# Reading a nanobody interface with a carrier domain

The target is a carrier domain-containing protein from Micromonosporaceae, possibly a single domain of it: MERAELRRRVATLIAQATDGAVPANAALAGAEPLHDLGLDSLGWLRLIDAVEAAHEVDLDLGGTDLRRITVEHIVDMLANPPQP

The starting binder is a 125-residue nanobody: EVQLVESGGGLVEAGGSLRLSCVASGLTLSNYALAWFRQVPGQEREFVSHISRIRGRTYYADSVKGRFTISRDNAKNAMYLQMNELKPDDTAVYYCAASSAVFGRVRDPNYYDFWGQGTQVTVSS

Here is the predicted structure of the unmutated complex.
């Protein structure tokens, strides 16, 4: 899957997770942390659930500073999964 | 020392049921993503099922969906695989596996850091 398409899909999932409070075009346009775009705790839980379901991945962000996570970080993880 | 130990395998007639157990020592399974894989000699390990650590989301191989159920019991530090409606094609060595990684593809054996020694399941016709 091309990275640009992956980014668009992630942006769509973000918009769905926030019921449109963070629109897909805002997620695509910015390198800003998703927290700063308005992604709250409920939005994060919904986003993680949607990403895991759509891509059959396991994503544990419990030890991560969510205030620093951007769309590009999520895309990077999906495009280049960590090696063992 | 981290160890995963499977049990509950054996010989069963087609249509029967088995419940596999995986008990851990040296780690707390609730902090891990967990999976079952199986292997027939001469073949690569095949994904069977996965349960996520935080949300408990489950995934199944298409060949076992509706017949197998993965679960965990944090109080016993154990994971289980309930296998119903067993078929001869389910004959394999079954392995439990655990991952501490932050991210990974659930069907990929390389995502999992810890593996048991396996338990044989044989389904006769």
């Amino acid at each position: 899957m091309e990275r640009a398409e992956l980014r668009r899909r992630v942006a769509t999932l973000i918009a769905q997770a926030t019921d449109g409070a963070v629109p897909a075009n805002a997620a695509l346009a910015g390198a800003e942390p998703l927290h700063d775009l308005g992604l709250d705790s409920l939005g994060w839980l919904r986003l993680i659930d949607a990403v895991e379901a759509a891509h059959e991945v396991d994503l544990d962000l419990g030890g991560t500073d969510l205030r620093r996570i951007t769309v590009e970080h999520i895309v990077d993880m999906l495009a280049n999964p960590p090696q063992p | 020392e981290v160890q995963l130990v499977e049990s509950g395998g054996g010989l069963v007639e087609a249509g029967g049921s088995l419940r596999l157990s995986c008990v851990a020592s040296g780690l707390t399974l609730s902090n891990y993503a967990l999976a079952w894989f199986r292997q027939v000699p001469g073949q690569e390990r095949e994904f069977v099922s996965h349960i996520s650590r935080i949300r408990g989301r489950t995934y199944y191989a298409d060949s076992v969906k509706g017949r197998f159920t993965i679960s965990r019991d944090n109080a016993k530090n154990a994971m289980y695989l309930q296998m119903n409606e067993l078929k001869p094609d389910d004959t394999a060595v079954y392995y439990c596996a655990a991952s501490s990684a932050v991210f990974g593809r659930v069907r990929d054996p390389n995502y999992y850091d810890f593996w048991g020694q396996g338990t044989q399941v044989t389904v006769s016709s």

The site centers on a short target strand, Val57 to Leu59, flanked by Glu56 and Asp60. Nearby are acidic Asp49 and Glu52, nonpolar Met77 and Leu78, and a tail running from Pro81 to Pro84. The binder's CDR3 loop pairs with the strand, while CDR2 faces the acidic residues. Numbering is sequential along each chain, without an antibody scheme.

All structures here are computed, so every effect on binding is a prediction. Each mutant is built on, and compared with, the current lead, the best design so far.

## The target strand and its neighbors

Problem: What does Val106Ile do in CDR3?

Solution: No change in binding is predicted, and the starting design stays. Val106 lies against target Glu56 and Val57, with a backbone hydrogen bond to Glu56. The mutant cannot be placed reliably, so how isoleucine fits is unknown.

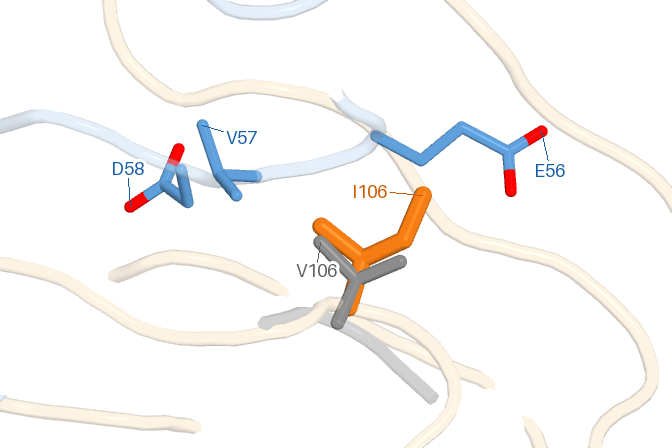
Val106Ile near target Glu56, Val57 and Asp58, with the old side chain gray, the new one orange and target residues blue. Dashes in these pictures mark polar contacts in a single prediction; the description keeps to bonds found in a majority of the models.

Problem: How does Ser52Asn fare in CDR2?

Solution: It is predicted to bind better and becomes the current lead. Serine only grazes target Asp58, whereas the longer asparagine hydrogen-bonds to it, a plausible source of the gain. Neighbors adjust too: binder His50 gains a hydrogen bond to Asp58, binder Arg53 loses its salt bridge there, and binder Arg55 gains one with target Glu52.

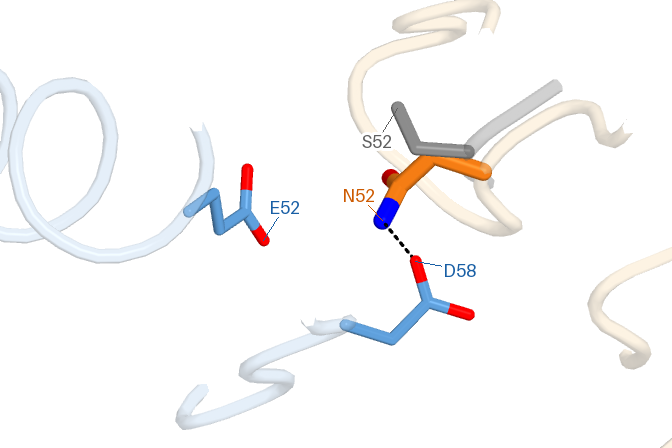
Ser52Asn with target Glu52 and Asp58.

Problem: What follows from Arg105Tyr in CDR3?

Solution: This is a predicted gain, and it is carried forward. Tyrosine retains arginine's hydrogen bond to the target Leu78 backbone and adds packing against target Val57 and Pro81. An aromatic ring probably suits this nonpolar patch better than a flexible, charged chain.

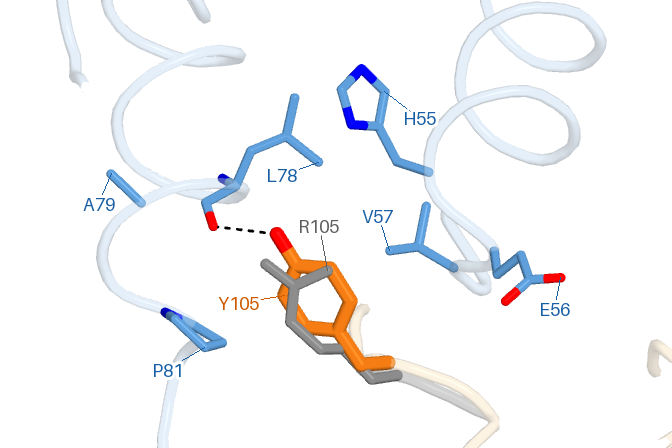
Arg105Tyr with target Val57, Leu78, Pro81 and neighbors.

Problem: How does Ile54Ser + Phe103Ile + Val106Pro compare?

Solution: It ranks far lower and yields no dependable pose. In the current lead, Ile54 touches target Asp60, and Phe103 covers a patch including target Leu59 and Met77. Proline lacks an amide hydrogen and could disrupt the backbone pairing at 106, but no substitution can be singled out.

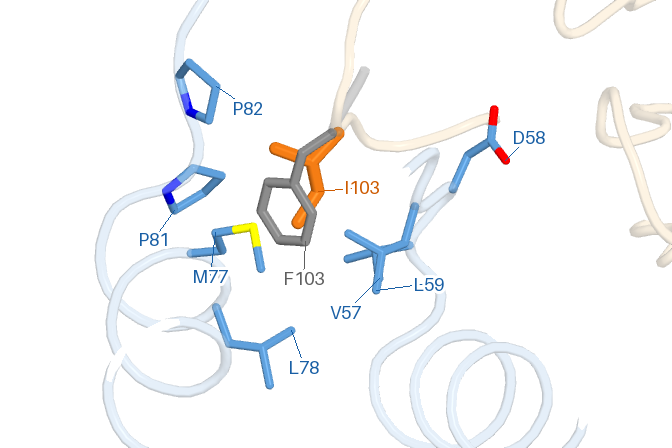
Phe103Ile with target Leu59, Met77 and surrounding residues.

## The acidic face

Problem: What is the effect of His50Gln + Arg107Gln + Tyr111Pro?

Solution: The combination is predicted to be severely damaging. His50 and Tyr111 hydrogen-bond to target Asp58, and Arg107 forms a salt bridge with target Glu56. Disturbing them together may strip these acids of partners, though the mutant's pose is too uncertain to tell.

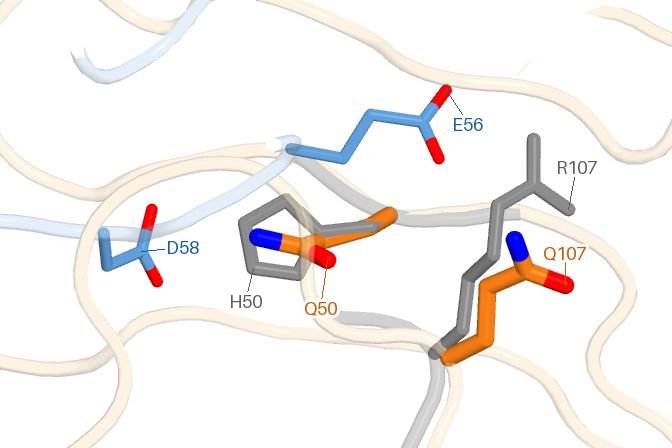
Arg107Gln and His50Gln, laid onto the earlier design's pose, with target Glu56 and Asp58.

Problem: What about Arg107Asn alone?

Solution: It is predicted to impair binding. Arginine both packs against target Glu56 and pairs with its charge, while the short, neutral asparagine makes no lasting contact. New contacts from binder His50 and Tyr59 apparently do not compensate.

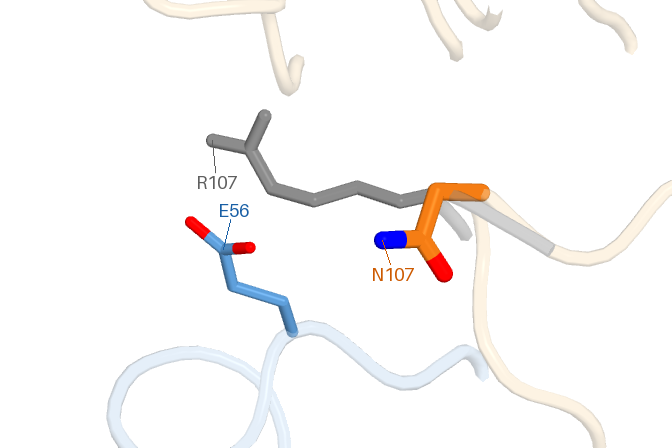
Arg107Asn with target Glu56.

Problem: How does Arg55Asn behave in CDR2?

Solution: It is predicted to be tolerated, ranking level with the current lead, which stays. A hydrogen bond to target Glu52 replaces the salt bridge, and the bond to the target Leu59 backbone disappears. A neutral polar partner seems sufficient here.

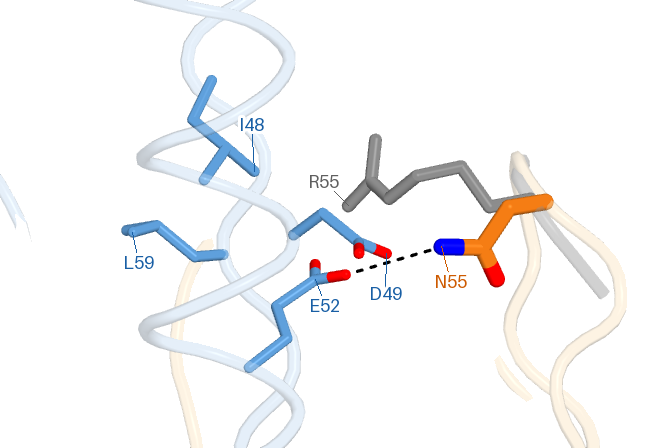
Arg55Asn with target Ile48, Asp49, Glu52 and Leu59.

## Around target Asp58, Leu59 and Asp60

Problem: Where does Val102Thr + Phe103Ile rank?

Solution: It ranks far higher and becomes the current lead. Thr102 keeps the backbone hydrogen bond to target Asp60 and now also packs against it. Ile103 retains target Leu59, Met77 and Pro82 but gives up Val57, Leu78 and Pro81, while binder Ala101 reaches target Pro84.

A polar threonine beside an acid and a more compact hydrophobic neighbor may fit better, though their shares cannot be separated. The earlier loss involving Phe103Ile evidently does not rule out isoleucine here.

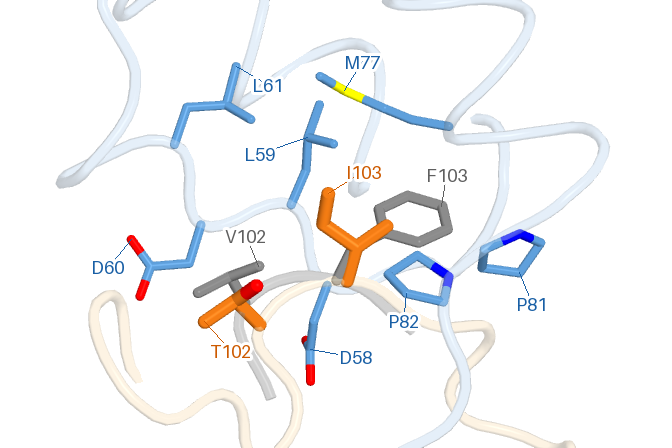
Phe103Ile and Val102Thr with target Leu59, Asp60, Met77 and neighbors.

Problem: What does Ile54Thr change?

Solution: Predicted binding is about the same, and Ile54 stays. Both side chains rest against target Asp60, suggesting little preference between these branched residues.

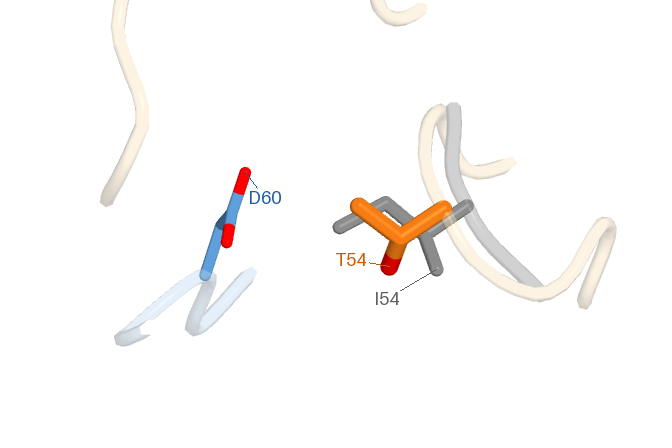
Ile54Thr with target Asp60.

Problem: How does Ser99Arg + Asn110Gly + Tyr111Gly fare in CDR3?

Solution: The set is predicted to be advantageous, and all three substitutions are kept. Where serine made no steady contact, Arg99 packs against target Asp58 and forms a salt bridge. Tyr111's hydrogen bond and packing with Asp58 are lost, and the glycines merely brush target Gln83 and Pro84. Trading a neutral partner for a charged one could explain the gain, but no substitution is tested alone.

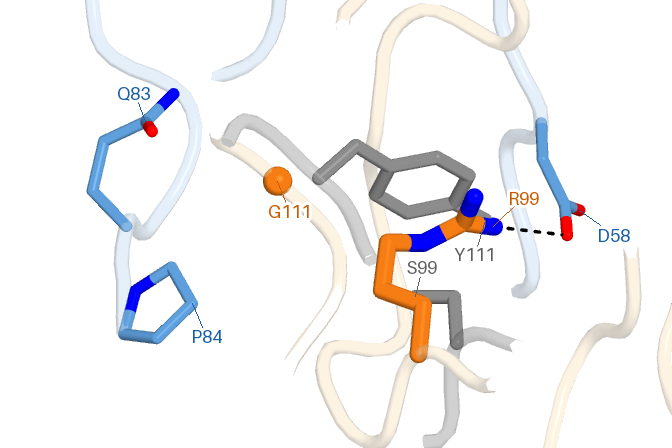
Tyr111Gly and Ser99Arg with target Asp58, Gln83 and Pro84.

## The nonpolar patch

Problem: What happens with Ile103Ala?

Solution: The mutant is predicted to bind worse. Alanine still touches target Met77 but no longer reaches target Leu59, and binder Thr102 loses its packing on target Asp60. A methyl group is probably too small for this spot.

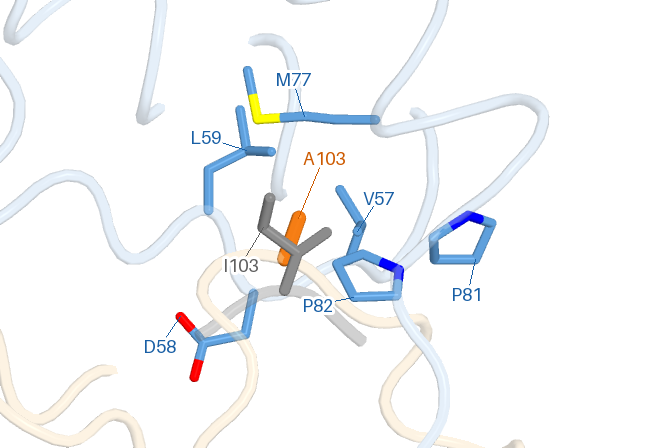
Ile103Ala with target Leu59, Met77 and neighbors.

Problem: How does Tyr105Glu compare?

Solution: It brings a large predicted loss. In the current lead, tyrosine lies against target His55, Val57, Leu78 and Pro81. The mutant has no trustworthy pose, but glutamate would plausibly cover this patch poorly and add negative charge near an already acidic surface.

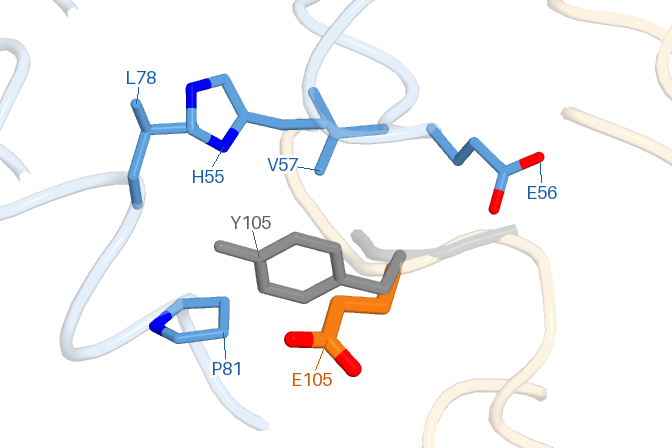
Tyr105Glu with target His55, Glu56, Val57, Leu78 and Pro81.

Problem: What results from Ile103Phe + Tyr105Arg, which restores the starting residues there?

Solution: It ranks far lower. Phenylalanine touches more of the target than isoleucine, adding Val57 and Leu78, while arginine keeps the hydrogen bond to the Leu78 backbone but loses tyrosine's packing. Binder contacts with target Glu52, Pro82 and Pro84 also drop away. This agrees with the earlier preference for Tyr105, without isolating position 103.

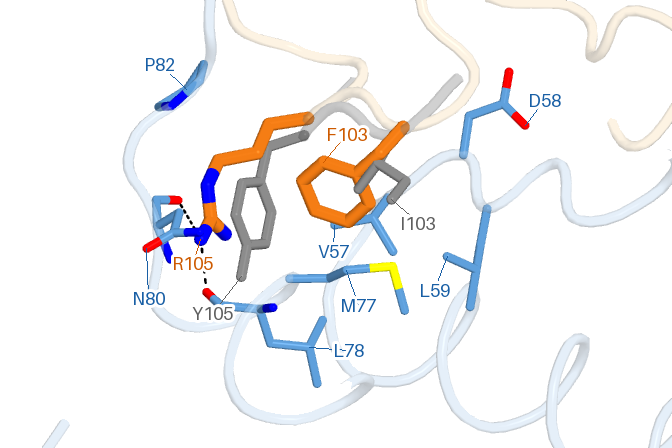
Ile103Phe and Tyr105Arg with target Val57, Leu59, Met77, Leu78 and neighbors.

## Beside the target's tail

Problem: What does Ala101Val + Asp108Ala do?

Solution: It is predicted to bind much worse. Valine adds target Pro84 to alanine's contact with Pro82, and position 108 loses only a glancing touch on target Gln83. Farther away, binder Arg57 loses its salt bridge to target Glu52 and its bond to the target Asp49 backbone. The binder may have shifted, with either substitution responsible.

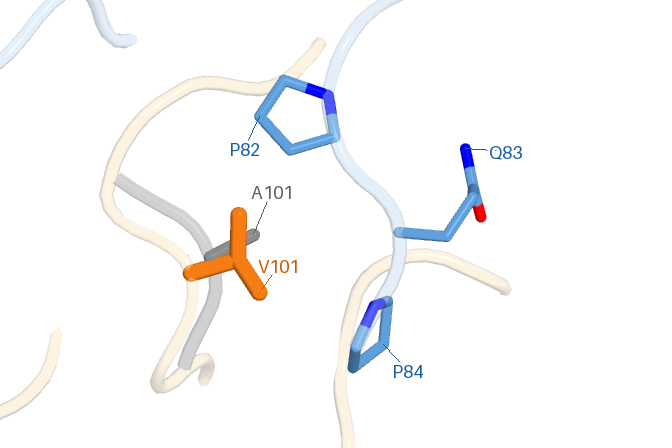
Ala101Val with target Pro82, Gln83 and Pro84.

Problem: How does Tyr112Thr fare in CDR3?

Solution: It is predicted to impair binding sharply. Both residues only skim target Pro84, so direct contact does not explain this. Binder Arg57 again loses its bonds to target Glu52 and the Asp49 backbone, and binder Arg99 its packing on target Asp58, hinting that tyrosine supports the loop's shape.

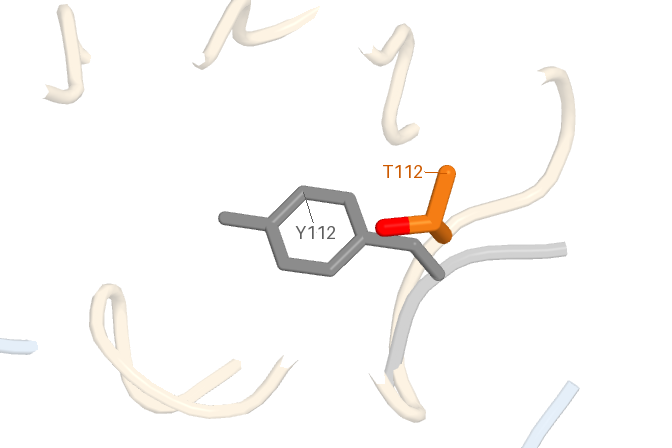
Tyr112Thr, with no target residue close enough to draw.

Problem: What is the effect of Tyr112Pro?

Solution: This too ranks far lower. Proline makes no steady target contact, while binder Ala101 and Thr102 lose their packing on target Pro82 and Asp60, respectively. Both replacements remove the aromatic ring, which fits an indirect, structural role for Tyr112.

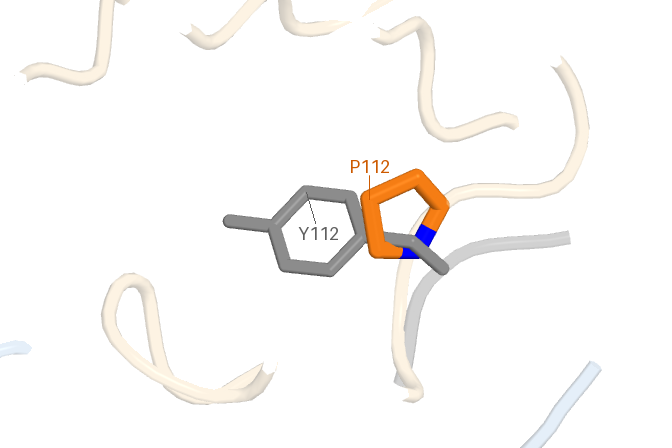
Tyr112Pro, with no target residue near enough to show.

## What this target wants

The best design carries Ser52Asn + Ser99Arg + Val102Thr + Phe103Ile + Arg105Tyr + Asn110Gly + Tyr111Gly. It is predicted to bind far better than the start, with a confidently modeled interface.

Its sequence is: EVQLVESGGGLVEAGGSLRLSCVASGLTLSNYALAWFRQVPGQEREFVSHINRIRGRTYYADSVKGRFTISRDNAKNAMYLQMNELKPDDTAVYYCAARSATIGYVRDPGGYDFWGQGTQVTVSS

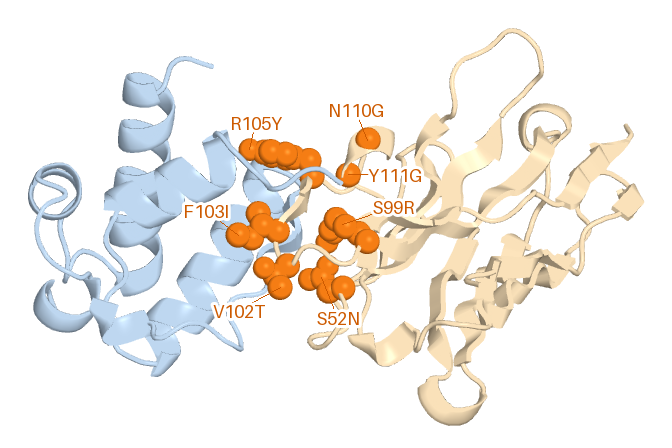
The final complex, with the target pale blue, the binder pale orange and side chains that differ from the start as orange spheres.

The predictions favor a binder whose backbone at 102, 104 and 106 pairs with target Asp60, Asp58 and Glu56. Around that core, they favor positive or hydrogen-bonding side chains facing the acids: binder Asn52 and Arg99 at target Asp58, and binder Arg107 at target Glu56. Binder Arg57, never varied, pairs with target Asp49 and Glu52. Binder positions 54 and 55 accept threonine and asparagine, respectively.

On the nonpolar patch, the models favor an aromatic tyrosine at binder 105 and a medium-sized isoleucine at 103, alongside Thr102. They argue against a charge at 105, alanine at 103, a short neutral residue at 107, and Ala101Val together with Asp108Ala. They also favor keeping Tyr112, however little of the target it touches.